The starting design is a nanobody modelled against a largely helical, acid-rich face of an archaeal cobalt chelatase. All structures and binding effects described here are predicted by computation, not measured in a laboratory.

Target sequence: MKINSSEVSTEGGIMSTRITVCNACCCGNVAKGNKEVPVQELRQAWKDNDLGQNAKLTISSCLGPCSHKNVVLITNQAERTWLGGIDSDEQYQEIIDWAVILEKQNPEAKLPDSLSSLKFNP

Starting nanobody: QVQLQESGGGLVQPGGSLRLSCAASGFFFMFYKMYWVRQAPEKGLEWVSTISGSGKITYYADSVKGRFTVSRDNAKNTLYLQMNSLKPEDAAQYYCAKLGEGEYGIERLYRGQGTQVTVSS

Modelled complex:
Amino acid sequence: MKINSSEVSTEGGIMSTRITVCNACCCGNVAKGNKEVPVQELRQAWKDNDLGQNAKLTISSCLGPCSHKNVVLITNQAERTWLGGIDSDEQYQEIIDWAVILEKQNPEAKLPDSLSSLKFNP
Amino acid sequence: QVQLQESGGGLVQPGGSLRLSCAASGFFFMFYKMYWVRQAPEKGLEWVSTISGSGKITYYADSVKGRFTVSRDNAKNTLYLQMNSLKPEDAAQYYCAKLGEGEYGIERLYRGQGTQVTVSS
Repeated sequence: MKINSSEVSTEGGIMSTRITVCNACCCGNVAKGNKEVPVQELRQAWKDNDLGQNAKLTISSCLGPCSHKNVVLITNQAERTWLGGIDSDEQYQEIIDWAVILEKQNPEAKLPDSLSSLKFNP
Repeated sequence: QVQLQESGGGLVQPGGSLRLSCAASGFFFMFYKMYWVRQAPEKGLEWVSTISGSGKITYYADSVKGRFTVSRDNAKNTLYLQMNSLKPEDAAQYYCAKLGEGEYGIERLYRGQGTQVTVSS
């Protein structure tokens, strides 16, 4: 059963959140001891869950803050939020879970506490 | 390469229970939504259940809702289907499955060889 979820497409575009996952420089640099970024798995998750209207994925080049290892930048109309120090597959899975909530349930959903602990000011 | 291996099928009486397992390898299991599907003789594939990569979001076909529970253990790369209150119409070959990209960019359903569930009359 392909549940496109609970009528989420009726509200697309009013408030969208872009999740920019860095995959260059220090991000994903295994030679420097940094967590490999699961790029193919992230792209597959966006496809599998029909994301892209309220929760957008961008895989980017270097975003700058190398002292923070793996970085994700979250942007919407109201704010920019930086997450750094991502070092586990589970944390990337939490980003996917949050994106599903943004897309299908609440485009204004807040970051879960476990991801909020990774916030930093560049 | 994607490998899925179902087990746990068998013969049960109506009203009985079975727990199916699906061992997964060859892909990053925890990131993939997984499906249970079934096929009775000379019928098409019927969707049974879906579970998100994290295991937190589940969906069921109306015909099994309330009786079947899908779950996963990402540390063991294993998908489960608990089947309670089994009915003769549940008898089928059960498959676990995932979507992925096949040849020429075409999306493809990957499944195992299946496990047979038989419900005695």

Residues are numbered sequentially along each chain, not by an antibody scheme. The binder's CDR1 loop supplies most of the contact. Its F31 nestles among target P38, E41, D89, Y92, Q93 and I96, with binder F28, M30, Y32 and K33 alongside. In CDR2, S54 hydrogen-bonds to target D97 and K56 forms a salt bridge with it. In CDR3, E107 lies near the like-charged target D48.

Each round is compared with the working design, the best variant so far.

## Round 1: K33R, G53D, L99T

Do K33R, G53D and L99T leave the predicted affinity intact? No, it drops. Binder K33 hydrogen-bonds to the backbone of target D48, while G53 grazes target Q93 and L99 grazes target Q44 and D48. The variant cannot be placed reliably. An aspartate may be unwelcome on this acidic face, but no single edit can be blamed.

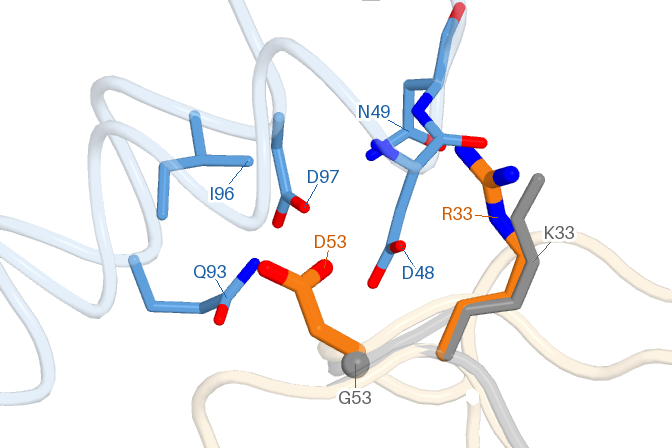
K33R and G53D laid onto the earlier pose near target D48, Q93 and D97, with old side chains gray, new ones orange and target residues blue. Only one of the repeated predictions is pictured each time, with dashes for its possible hydrogen bonds; only those that persist from model to model count as bonds in the text.

## Round 2: F31M

Does F31M improve binding, or is it a liability? It is predicted to be a serious liability. The binder's ring lies against target P38, Y92, I96 and their polar neighbours, and with methionine no dependable pose emerges. A flexible chain probably fills this partly hydrophobic site less well than a broad, rigid ring.

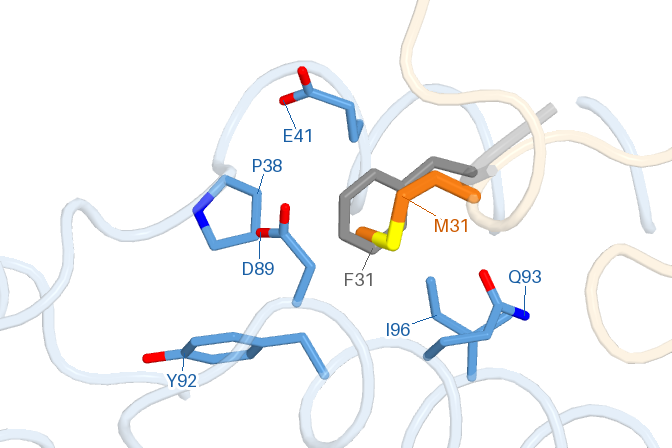
F31M among target P38, E41, D89, Y92, Q93 and I96.

## Round 3: E107G

Is E107G beneficial, detrimental or neutral? Detrimental, in the prediction. Glycine removes the binder's negative charge beside target D48, yet the variant's placement becomes uncertain. The contacts do not explain this, though glycine may make CDR3 too flexible.

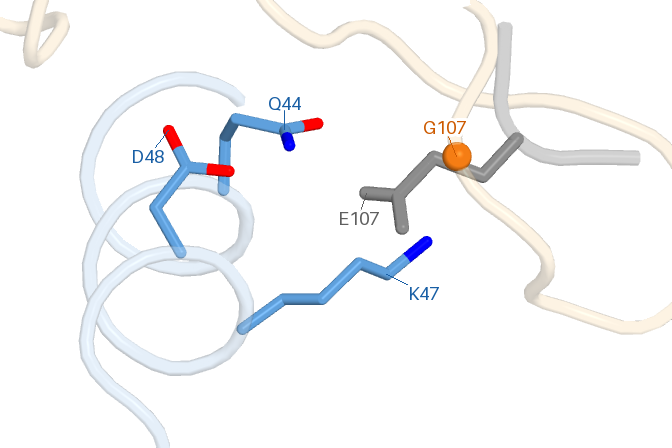
E107G laid onto the earlier pose near target Q44, K47 and D48.

## Round 4: Y32Q, Y35M, Y59I

Would Y32Q, Y35M and Y59I be worth keeping? No, modelled binding declines. Binder Y32 rests against target E41 and Q44, while Y35 and Y59 only brush target M1 and I3, respectively. With all three rings replaced together and no trustworthy pose, the source of the loss stays open.

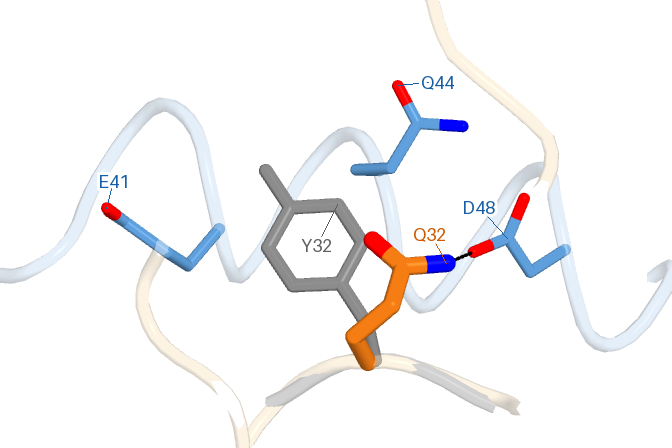
Y32Q beside target E41, Q44 and D48.

## Round 5: L99D

Does the L99D variant outperform the working design? No, it is predicted to underperform badly. Binder L99, in CDR3, has only glancing contact with target Q44 and D48, and the variant finds no convincing pose. Aspartate may repel D48, or the loop may need leucine to hold its shape.

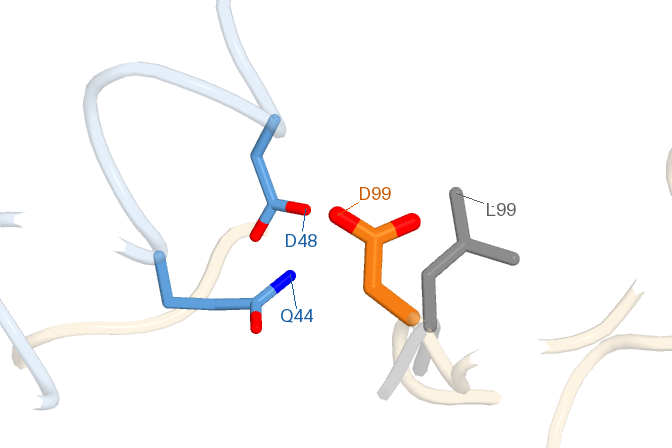
L99D laid onto the earlier pose near target Q44 and D48.

## Round 6: F31N, G53T, Y59W

Is a variant with F31N, G53T and Y59W worth synthesizing for tighter binding? No, it is expected to bind far worse. Its contacts cannot be assigned with confidence. Binder G53 and Y59 hardly reach the target, whereas F31 is central. Given round 2, losing that ring is a plausible cause, although the other edits may contribute.

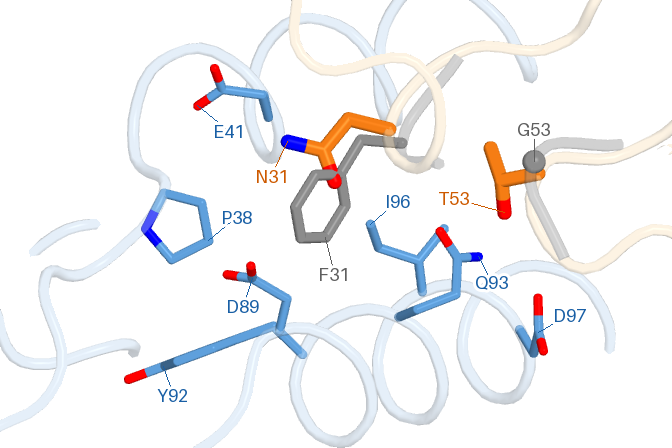
F31N and G53T laid onto the earlier pose near target P38, Y92, Q93 and I96.

## Round 7: Y35F

Does Y35F leave affinity intact? No, predicted affinity falls. Binder Y35 only skims target M1, yet removing its hydroxyl leaves no reliable pose. So faint a contact does not account for the result.

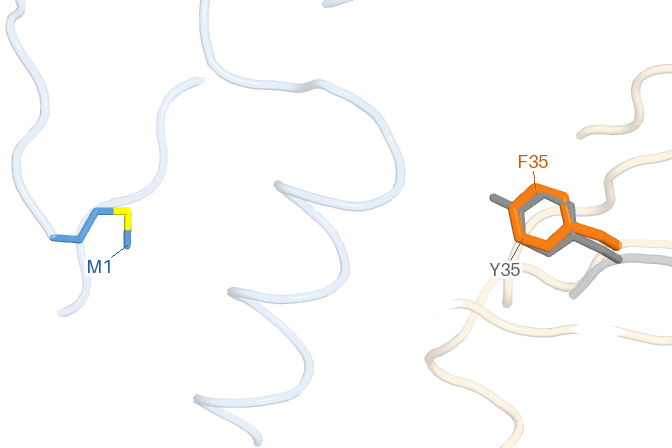
Y35F beside target M1.

## Round 8: K33L

Does K33L improve binding, or is it a liability? It greatly improves predicted binding and enters the working design. Lysine's contacts with target D48 give way to leucine resting against target N49, V100 and K104, with a backbone hydrogen bond to N49. A nonpolar side chain plausibly suits V100 and the hydrocarbon stem of K104.

The pose also shifts. Binder F31 leaves target D89 and gains L42 and A45, binder M30 adds a backbone hydrogen bond to target Q93, and binder E107 no longer sits close to target D48.

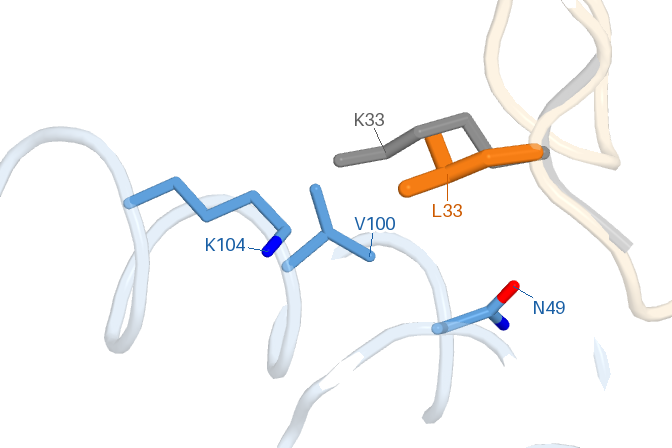
K33L near target N49, V100 and K104, with the old binder laid onto the new pose.

## Round 9: S54M, I57L, Y59F

Are S54M, I57L and Y59F together beneficial, detrimental or neutral? Strongly detrimental, as computed. In the shifted pose, binder S54 hydrogen-bonds to target D97, I57 leans on target D97 and I101, and Y59 hydrogen-bonds to target Q105. The variant has no settled placement. Losing the serine and tyrosine hydroxyls may be costly, but the edits are not separated.

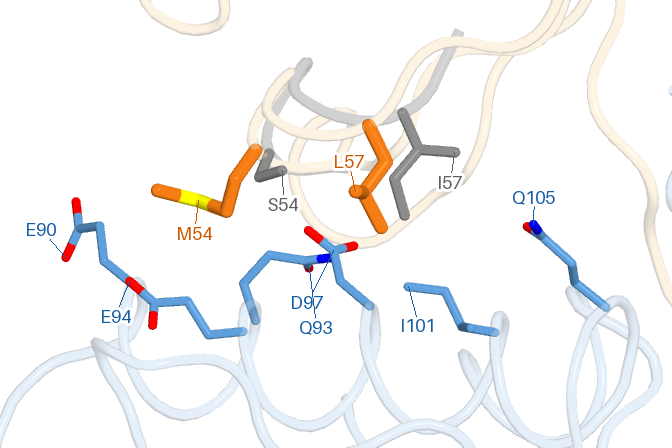
S54M and I57L near target Q93, D97 and I101.

## Round 10: F28L, M30I, K56R

If F28L, M30I and K56R were adopted, would they be worth keeping? No, predicted binding declines. Binder positions 28 and 30 both lose target D89, and position 30 loses its backbone hydrogen bond to target Q93. The salt bridge from position 56, by now with target E94, returns to D97. As the pose moves, binder F31 gives up target L42, A45 and N49, suggesting a poorer seat for CDR1.

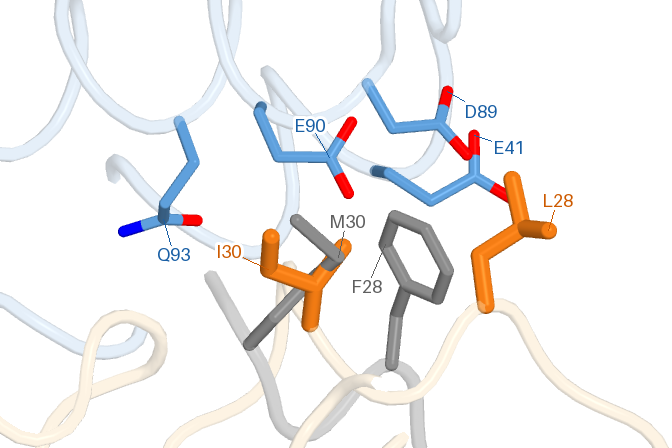
M30I and F28L beside target E41, D89, E90 and Q93.

## Round 11: M30F, G53A, Y59G

Does the variant with M30F, G53A and Y59G outperform the working design? No, its modelled binding is much weaker. Binder M30 and G53 both make backbone hydrogen bonds to target Q93, and Y59 engages target Q105. No credible pose survives the edits. Crowding near Q93 and loss of the tyrosine are both possible causes.

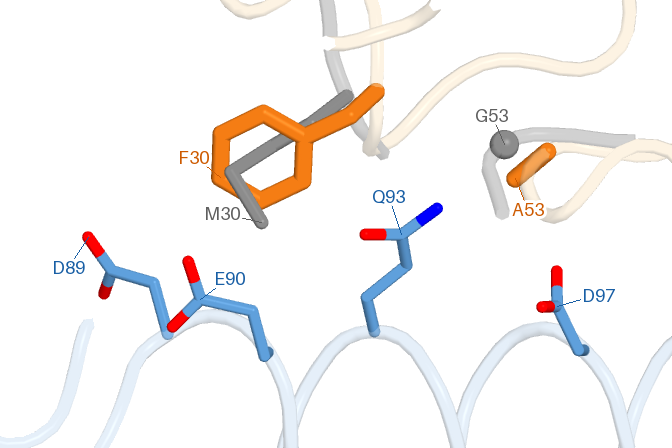
M30F and G53A near target D89, E90, Q93 and D97.

## Round 12: E107L

Is the E107L variant worth synthesizing for tighter binding? Yes, it is predicted to bind better, and it becomes the working design. Binder E107 has no stable target contact at this stage, whereas leucine lies against target D50. Binder Y32 and E101 gain hydrogen bonds to target D48, although binder R108 loses its salt bridge to D50. Glycine also removed the charge but fared worse in the starting design, so side-chain bulk probably matters too.

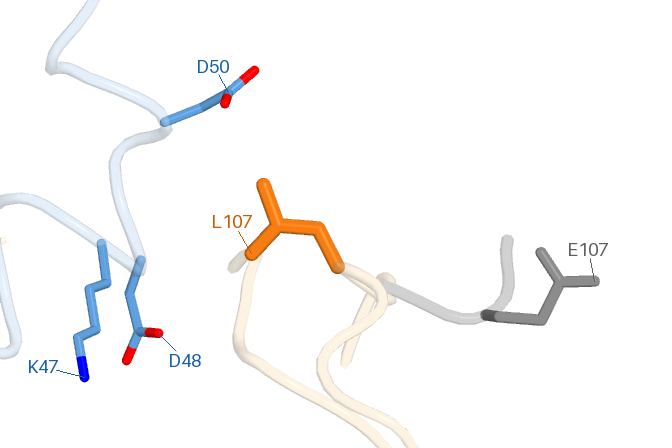
E107L near target K47, D48 and D50, with the old binder laid onto the new pose.

## Round 13: F28H, L33T, E101R

Do F28H, L33T and E101R leave affinity intact? No, computed affinity drops sharply. Binder R101 gains a salt bridge to target D50 and a hydrogen bond to the backbone of target K47, while H28 hydrogen-bonds to target E41 but loses D89. Binder T33, however, loses target V100 and K104 and scarcely reaches N49, and F31 loses target L42 and A45. The new polar bonds apparently cannot repay the lost packing.

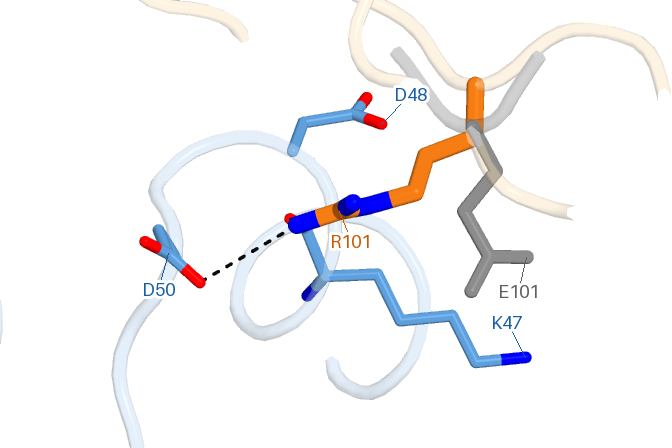
E101R beside target K47, D48 and D50.

## Round 14: F28H, Y59F, L99I

Do F28H, Y59F and L99I improve binding, or are they a liability? They are a large predicted liability. Binder H28 keeps target E41 and D89 and adds a hydrogen bond to E41, while position 99 stays marginal. Binder F59 still meets target Q105 but loses the hydrogen bond. Elsewhere, binder M30 loses its bond to target Q93, and F31 again parts from target L42 and A45. Modest edits may together unseat the central ring.

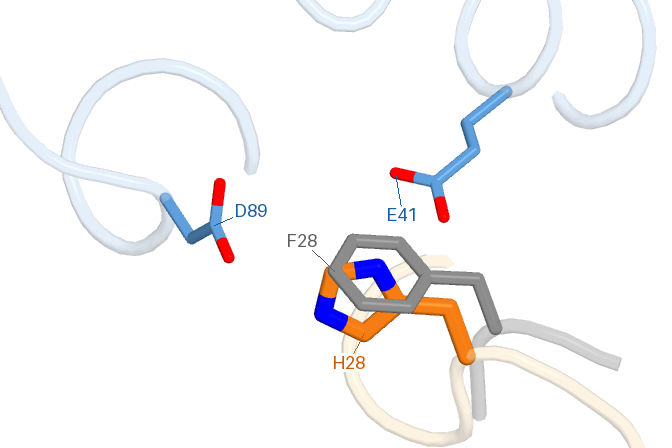
F28H beside target E41 and D89.

## Round 15: S52I, S54G, I57E

Are S52I, S54G and I57E together beneficial, detrimental or neutral? Beneficial in the prediction, and all three are kept. Where binder S52 only grazes target D97, isoleucine covers D97, V100 and I101. Binder G54 bonds to D97 through its backbone, while E57 retains just a faint contact with I101. Binder M30 and G53 lose their backbone bonds to target Q93. The new hydrophobic contact may outweigh these losses, but no edit is tested alone.

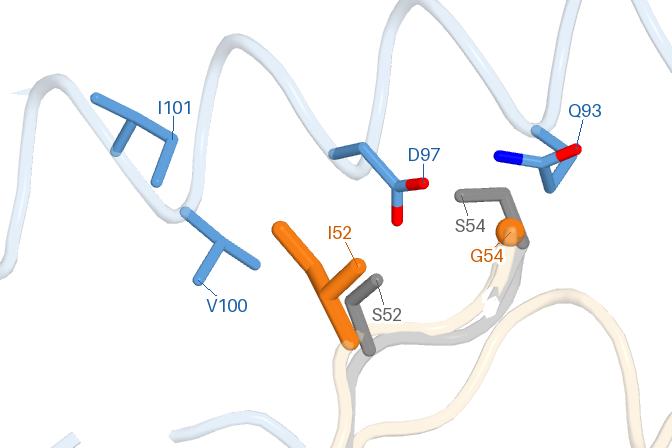
S54G and S52I near target Q93, D97, V100 and I101.

## What this target wants

The best design overall carries K33L, S52I, S54G, I57E and E107L, and is predicted to bind far better than the start, with a confidently modelled interface.

Its sequence: QVQLQESGGGLVQPGGSLRLSCAASGFFFMFYLMYWVRQAPEKGLEWVSTIIGGGKETYYADSVKGRFTVSRDNAKNTLYLQMNSLKPEDAAQYYCAKLGEGEYGILRLYRGQGTQVTVSS

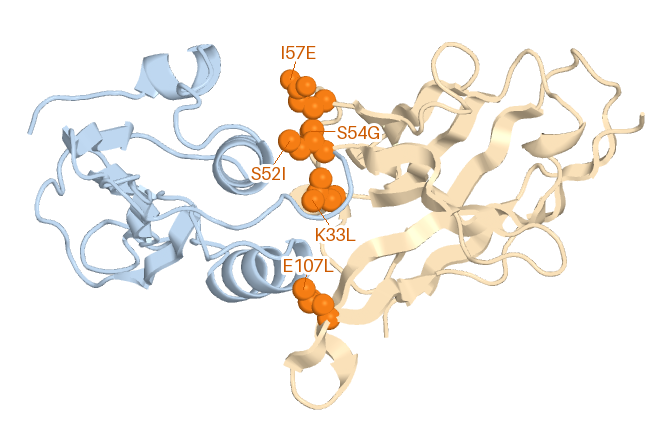
The whole final complex, with the target pale blue, the binder pale orange and side chains that differ from the start as orange spheres.

Although this face is acidic, the predictions favor hydrophobic packing at its core. They favor phenylalanine at binder position 31, among target P38, L42, A45, Y92 and I96, and leucine at 33, against target N49, V100 and K104. In CDR2 they favor isoleucine at 52, over target V100 and I101, as part of a set with G54 and E57. At 107 they favor leucine, beside target D50.

Around that core, the favored design keeps binder F28 and M30 against target D89, the backbones of G53 and G54 bonded to target D97, and the Y59 hydroxyl bonded to target Q105. Support for these comes only from combined edits.

The predictions argue against losing the ring at 31 or the hydroxyl at 35, and against aspartate at 99 or glycine at 107. They also disfavor variants that gain polar bonds while giving up the packing of F31 and L33.